# A minibinder at the strand edge of an archaeal acyl-CoA thioesterase

The binder covered a surface of an archaeal acyl-CoA thioesterase made up of an exposed β-strand, the helices beside it and several nearby loops. The strand offered backbone groups for hydrogen bonding, while its surroundings mixed hydrophobic, polar and charged side chains. The 73-residue binder paired its fourth strand with this edge.

Target sequence: MSTYTTEIDIRFRDIDAMGHVNNAVYATYVEQARTEYFRDVLDADLSRVSTVLASLSLDFRRPVELTDGAVAVKLDVAELGRSSVTMTHELRVDGELVAEGEATLVSLDPDSGEPAPVPPAFREGMASYHEL

Starting binder sequence: LREALENNDAYEVKRPDEDGNEVIVTVAPKLDFQGRPYYLVDIDFWEDGQQKLKAFSVPKEDEAIDRVVEILN

Backbone model:
Amino acid sequence: MSTYTTEIDIRFRDIDAMGHVNNAVYATYVEQARTEYFRDVLDADLSRVSTVLASLSLDFRRPVELTDGAVAVKLDVAELGRSSVTMTHELRVDGELVAEGEATLVSLDPDSGEPAPVPPAFREGMASYHEL
Amino acid sequence: LREALENNDAYEVKRPDEDGNEVIVTVAPKLDFQGRPYYLVDIDFWEDGQQKLKAFSVPKEDEAIDRVVEILN
């Protein structure tokens, strides 16, 4: 049973006037982690990765500050549908959970932009890595 | 909202919920890996004392601006 984790650096521009990572920026951290997952786990050519975010939900546990340096994003695949992938995310700083949730992506044909089945190579890679 | 989306600008609004907590709605123009434009909509809100975010993407196609305006109203 494998899980994917990557670290996303906190940038100065991520910080709001209260000294905390702006909540909307967390969606960016999750998106970046998914991009790195596609590259690292699926060996994907990113120009061939074509998805749309159908939904993302995050629950915030505690604020993150610039001095925290980086956020570790743990990604797992909870469900692998015909044209959709549901992933779970856990965001941690120094091992402590700061946010968690899930996202559902819909696979698109990279040429037409219309919904299409998850590419077989991606489906096989996700199923093998996460032992689905 | 319409004017910002027509100018391909980001939009943010802050509104109180029923309990006086701040709700923040952000709509930002983005490009996918194929260079196709879309809007990322995110909503920061509070539920049962816990801060939450929900987000989704709206492809920038015919009537996309109308759809985003309708969803947020």

All structures and binding effects described here were predicted by computation and should not be taken as laboratory measurements.

## The strand pair and its flanks

The first mutant, p.Gln51Ile, was predicted to bind worse than the starting design. On the binder's fourth strand, Gln51 had formed a backbone hydrogen bond with target Phe60, rested against that residue and hydrogen-bonded to target Asn23. Isoleucine kept both Phe60 contacts but lost the bond to Asn23, while binder Lys54 gained a contact with target Ser57. A bulky, branched hydrocarbon may have been an awkward neighbour for the target's polar asparagine. The replacement was dropped.

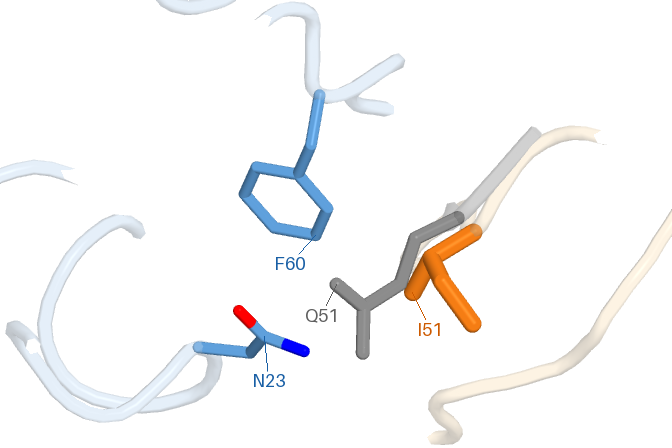
Binder p.Gln51Ile, with the old side chain in gray, the new one in orange, and target Asn23 and Phe60 in blue. Throughout, dashed lines are the polar contacts of just the one model drawn; the discussion ignores those that don't recur across predictions.

On the third strand, p.Arg36Met also gave worse predicted binding. Arg36 had hydrogen-bonded to the backbone of target Pro110 and Asp111 and leaned on the proline. Methionine, lacking arginine's hydrogen-bond donors, made no lasting contact, and nearby binder Gln34 lost its contacts with target Ser50 and Pro110. Arginine therefore seemed to secure this flank, and it was retained.

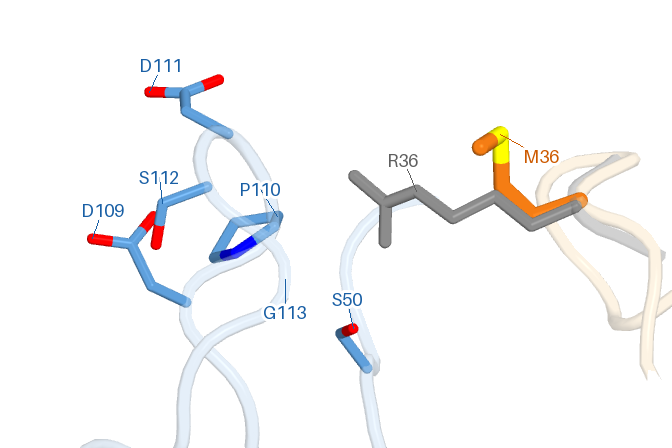
Binder p.Arg36Met beside target Ser50 and the target loop from Asp109 to Gly113.

A mutant combining p.Asp42Trp and p.Lys52Glu was predicted to bind far worse and was discarded. Asp42, on the third strand, had touched target Ala24, and Lys52, on the fourth, had lain against target Asp59. The mutant could not be placed reliably on the target. Tryptophan may have crowded the target helix, or glutamate may have been repelled by Asp59, but the two effects could not be separated.

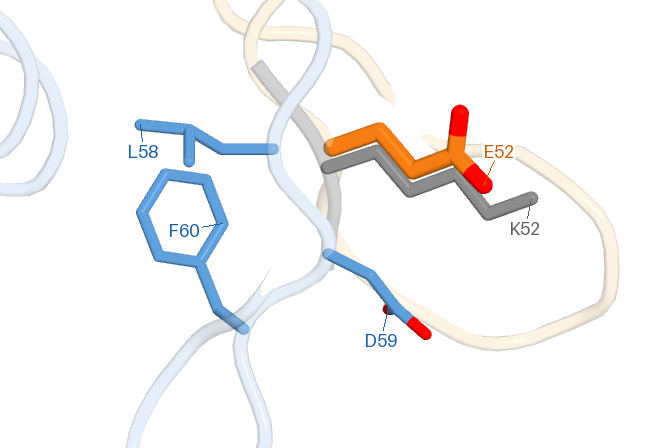
Binder p.Lys52Glu opposite target Leu58, Asp59 and Phe60.

With p.Gln51Ala, the binder was predicted to bind about as well as before. Like isoleucine, alanine preserved the contacts with target Phe60 and gave up the hydrogen bond to target Asn23. Losing that bond was thus unlikely to explain the isoleucine result alone, which pointed instead to size or branching. Gln51 stayed.

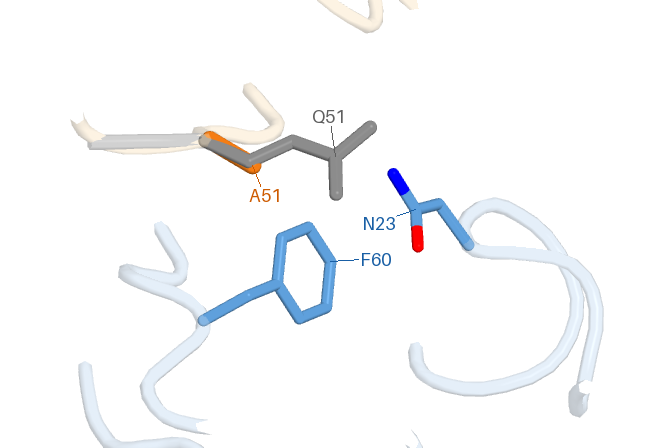
Binder p.Gln51Ala with target Asn23 and Phe60.

Together, p.Tyr38His and p.Lys52Tyr left predicted binding essentially unchanged. Third-strand Tyr38 had hydrogen-bonded to target Glu31, whereas the shorter histidine found no stable partner. Tyr52 lay against target Asp59 as lysine had, and binder Lys54 picked up a contact with target Ser57. Neither the Tyr38 bond nor the Lys52 charge appeared indispensable, although opposing effects could have cancelled. Neither replacement was kept.

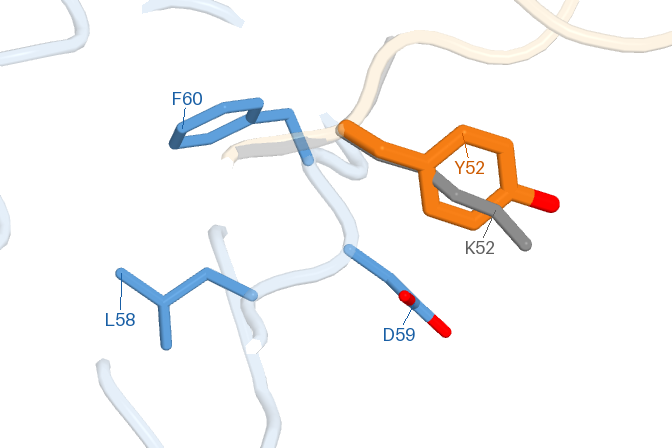
Binder p.Lys52Tyr alongside target Leu58, Asp59 and Phe60.

## Along the paired strands

The p.Leu53Val mutant was predicted to bind far worse. In the middle of the fourth strand, binder Leu53 had paired its backbone with target Leu58 and nestled among target Leu56, Leu58 and Phe60. With valine, no dependable bound structure emerged. Shorter and branched closer to the backbone, valine probably could not fill this hydrophobic patch, so similar chemistry seemed insufficient without the matching shape. Leucine remained.

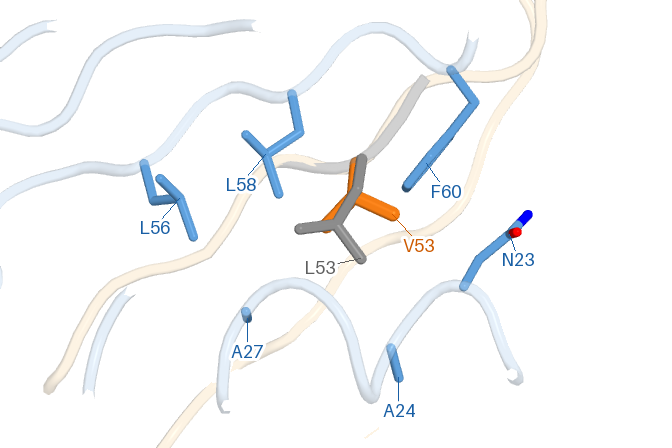
Binder p.Leu53Val among target Asn23, Ala24, Ala27, Leu56, Leu58 and Phe60.

Farther along the strand, p.Ser57Asp was predicted to bind better. Binder Ser57 had made only a backbone hydrogen bond with target Leu53. Aspartate kept it, added another hydrogen bond to that residue's backbone, and fitted against target Val52 and Leu53. Its short carboxylate plausibly reinforced the pairing by accepting a bond from a backbone amide.

Elsewhere, binder Lys30 formed a salt bridge with target Glu31, binder Gln50 bonded to the backbone of target Phe60, and binder Leu53 reached target Ala24, although binder Gln34 lost its packing against target Ser50. This mutant became the best design so far, and Asp57 was carried forward.

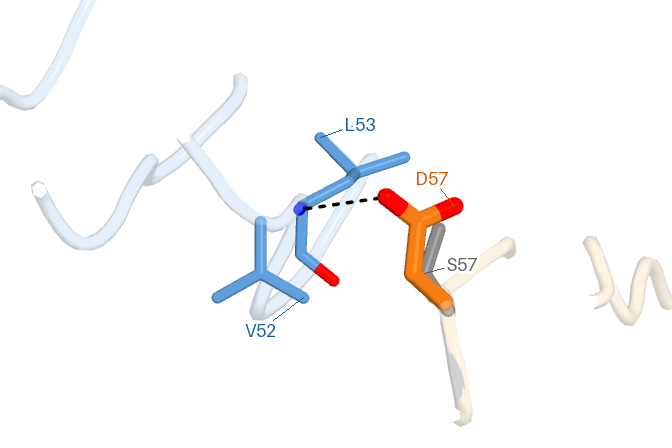
Binder p.Ser57Asp next to target Val52 and Leu53.

Introducing p.Phe56Tyr with p.Asp57Tyr gave a mutant predicted to bind far worse than the best design so far. Binder Phe56 had only grazed target Leu53 and Ala54, while Asp57 had been closely engaged with the target backbone. The mutant's position on the target was uncertain. An aromatic ring in place of the small carboxylate was a plausible cause, though the added hydroxyl at binder position 56 could have contributed. Both replacements were abandoned.

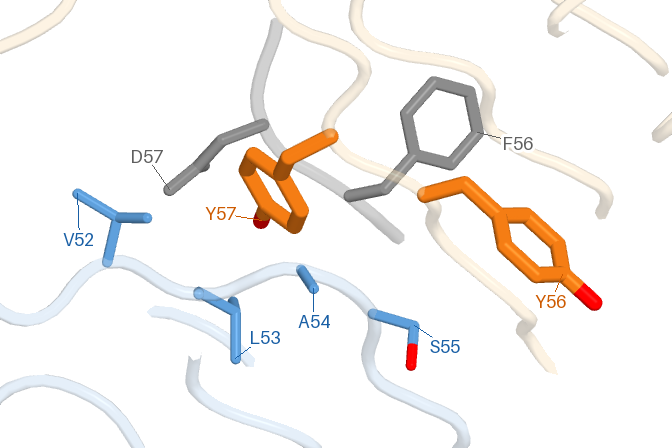
Binder p.Phe56Tyr and p.Asp57Tyr along target Val52, Leu53, Ala54 and Ser55.

Next came p.Ala55Val, which was predicted to bind worse. Binder Ala55 had paired with the backbone of target Leu56 and sat against that residue. Valine did both and also touched target Leu53, but binder Lys30 and Tyr38 lost their bonds to target Glu31. The extra bulk may have shifted how the binder's sheet sat, so an added local contact did not mean a better overall fit. Alanine was kept.

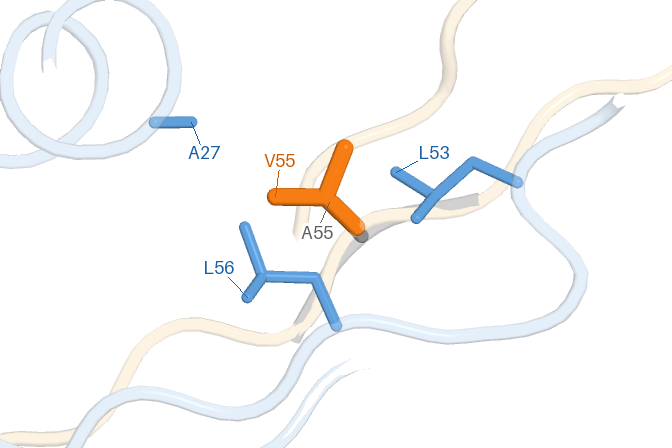
Binder p.Ala55Val near target Ala27, Leu53 and Leu56.

The double mutant p.Leu53Gln with p.Ala55Ile was predicted to bind far worse and was set aside. Binder Leu53 had contacted target Ala24, Leu58 and Phe60, and Ala55 had contacted target Leu56, but the mutant yielded no trustworthy complex. A polar amide in a hydrophobic patch and a large branched group in place of a methyl were both likely liabilities. That reading agreed with the valine mutants at these positions, though neither replacement was isolated.

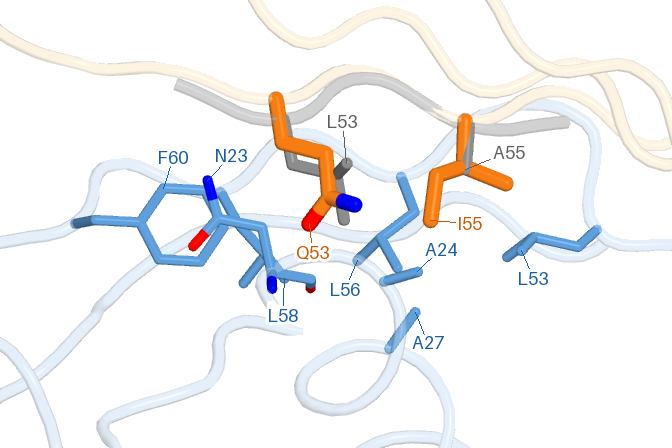
Binder p.Leu53Gln and p.Ala55Ile with target residues including Ala24, Leu53, Leu56, Leu58 and Phe60.

Predicted binding was about the same after p.Lys54Gln. Lysine and glutamine alike only brushed target Leu56 and Ser57. Given the alternation of side chains along a strand, binder position 54 probably faced away from the patch used by its two neighbours, making its charge less important. The replacement was not adopted.

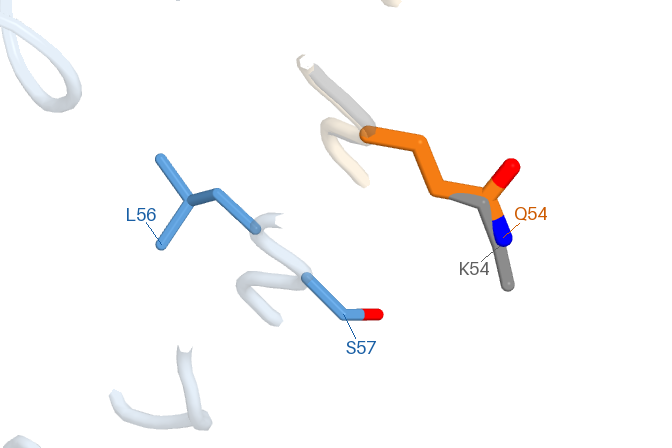
Binder p.Lys54Gln across from target Leu56 and Ser57.

## The binder's loop and the ends of the strand pair

A mutant carrying p.Phe33Met and p.Gln51Asn was predicted to bind about as well as the best design so far. From a binder loop, Phe33 had pressed against target Thr35, Leu46 and Val49, and methionine kept only the first two. Asn51 reproduced glutamine's contacts with target Asn23 and Phe60. The result could have reflected two neutral changes or two opposing ones, and the pair was not kept.

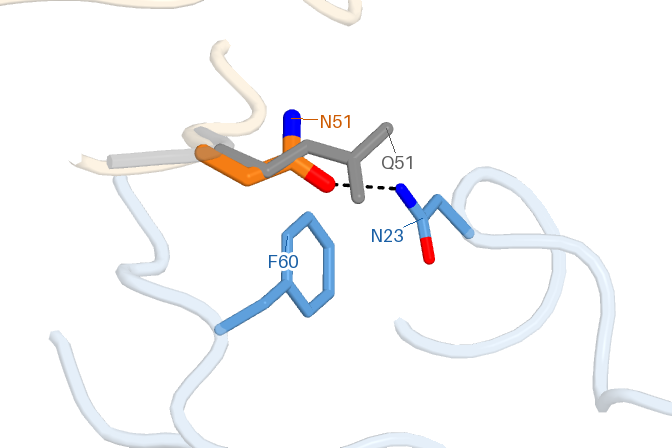
Binder p.Gln51Asn beside target Asn23 and Phe60.

With p.Asp57Ile, the binder was predicted to bind far worse. Aspartate had fitted against target Val52 and Leu53 and hydrogen-bonded to the latter's backbone, whereas the mutant had no convincing bound arrangement. Isoleucine offered more bulk and no side-chain hydrogen bonding. Since serine had supported a complex without the extra bond, the position seemed to need a small polar residue, with aspartate's bond as a further benefit. Asp57 stayed.

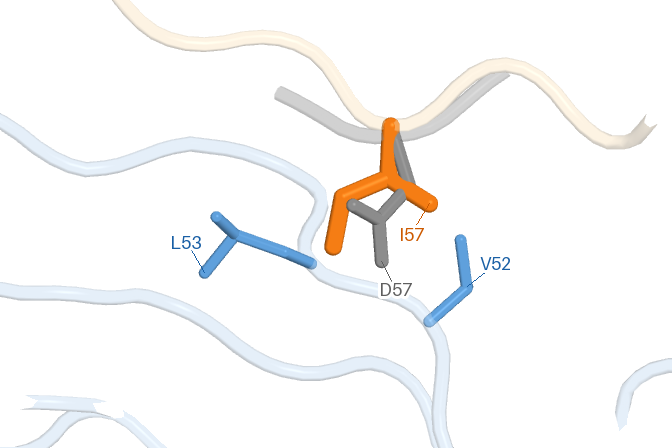
Binder p.Asp57Ile, overlaid on the earlier design's pose, with target Val52 and Leu53.

In the loop, p.Phe33Arg made no appreciable difference to predicted binding. Arginine kept the contact with target Val49, lost target Leu46, and exchanged packing against target Thr35 for a hydrogen bond. Its long chain and polar tip may have compensated for the missing ring. Binder Lys30 and Tyr38 also lost their bonds to target Glu31, suggesting that the same losses had not by themselves explained p.Ala55Val. Phe33 was retained.

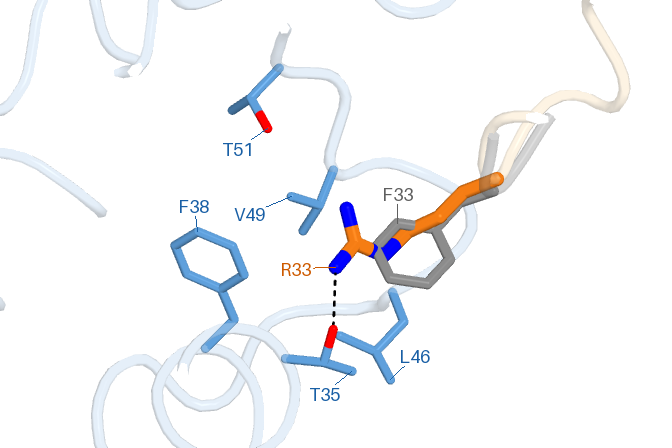
Binder p.Phe33Arg amid target Thr35, Phe38, Leu46, Val49 and Thr51.

On its own, p.Gln51Asn was predicted to bind better, and it joined Asp57 in the best design so far. Asparagine made the same contacts as glutamine with target Asn23 and Phe60, so these did not explain the gain. Its shorter side chain may have held the amide in place at less cost in flexibility. By comparison, p.Phe33Met appeared to have offset this benefit in the earlier double mutant.

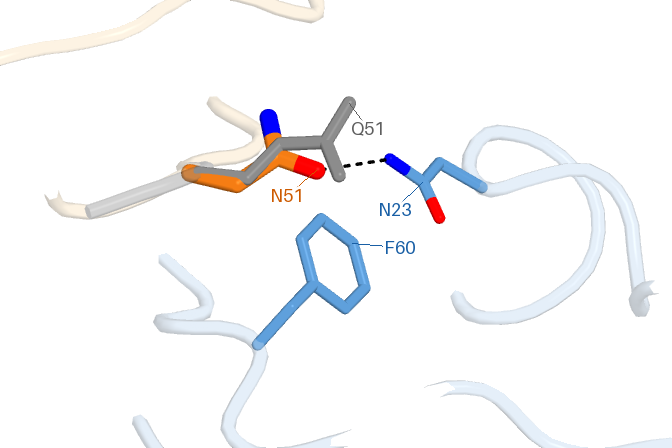
Binder p.Gln51Asn and the target residues Asn23 and Phe60.

## The target's helical face and the rim

The combination of p.Leu5Phe and p.Asp42Ala was predicted to bind better, and both were carried forward. Leu5, in the binder's first helix, had made no persistent target contact, whereas phenylalanine lay across target Ala24, Val25 and Thr28. Binder Asp42 had rested against target Ala24, which the smaller alanine scarcely reached. Binder Leu1 also gained contacts with target Ala27 and Thr28 and a hydrogen bond from its backbone to target Glu31, while binder Tyr38 lost its bond to that glutamate.

The ring may have covered more of the target helix, and removing a carboxylate may have made that surface easier to bury. Neither replacement was tested alone, so the gain belonged to the pair.

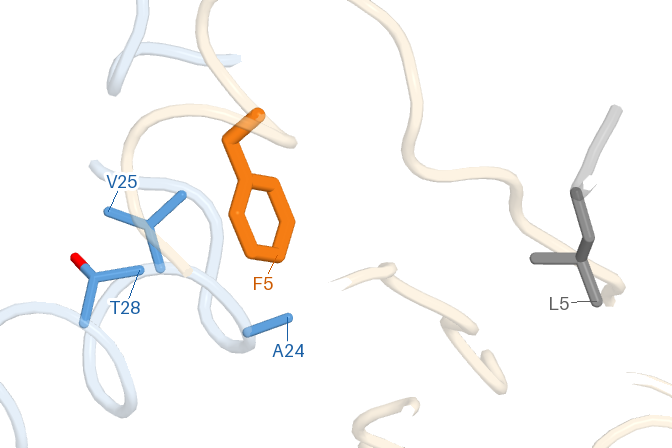
Binder p.Leu5Phe, with the old binder overlaid on the new pose, beside target Ala24, Val25 and Thr28.

The p.Asp32Asn mutant was predicted to bind neither better nor worse. From the binder's second strand, both aspartate and asparagine made only glancing contact with target Ser50. Charge apparently mattered little at this peripheral position, and Asp32 remained.

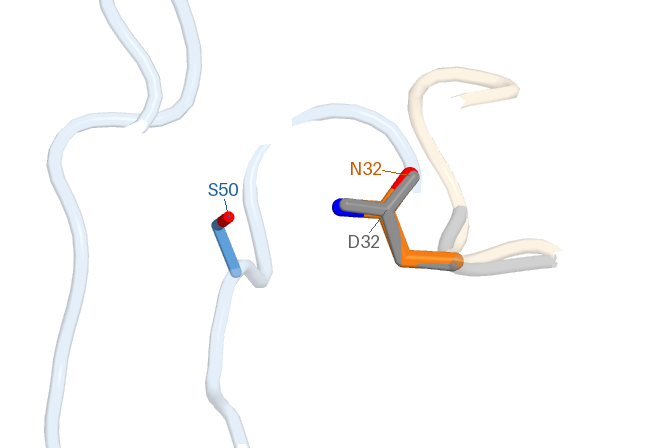
Binder p.Asp32Asn near target Ser50.

## The interface as a whole

The best design overall carried p.Leu5Phe, p.Asp42Ala, p.Gln51Asn and p.Ser57Asp. It was predicted to bind far better than the starting design, and its interface was modelled with confidence.

Final binder sequence: LREAFENNDAYEVKRPDEDGNEVIVTVAPKLDFQGRPYYLVAIDFWEDGQNKLKAFDVPKEDEAIDRVVEILN

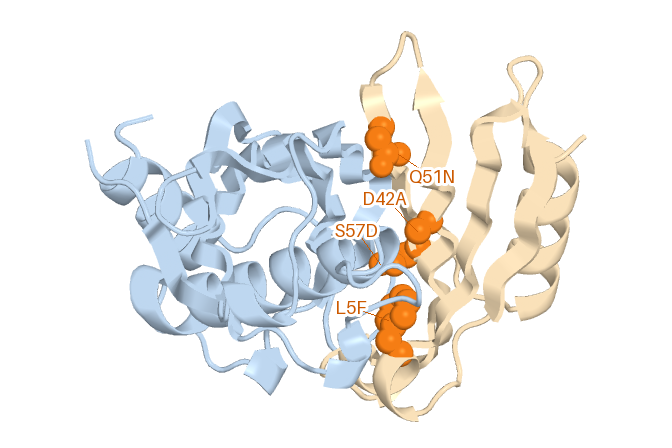
The final complex, with the target in pale blue, the binder in pale orange, and side chains that differ from the start as orange spheres.

The predictions favored a binder strand paired with the target's edge from Leu53 to Phe60, with closely fitted side chains at alternating positions. On the binder, these were a short amide at 51, leucine at 53 for the hydrophobic patch, a small alanine at 55 and a short hydrogen-bond acceptor, aspartate, at 57. On the flanks, they favored binder Arg36 against the target's loop backbone and the binder pair Phe5 and Ala42 over the target helix. In the final model, binder Arg2 and Glu6 also formed salt bridges with target Asp14 and Arg11, respectively, though neither was varied.

Binder positions 32, 33 and 54 tolerated at least one alternative each. The changes to avoid, as far as the predictions showed, were removing the hydrogen-bond donors at binder position 36 and placing β-branched residues at binder positions 51, 53, 55 or 57. Despite the general preference of valine and isoleucine for strands, every mutant that put one at those four positions was predicted to bind worse.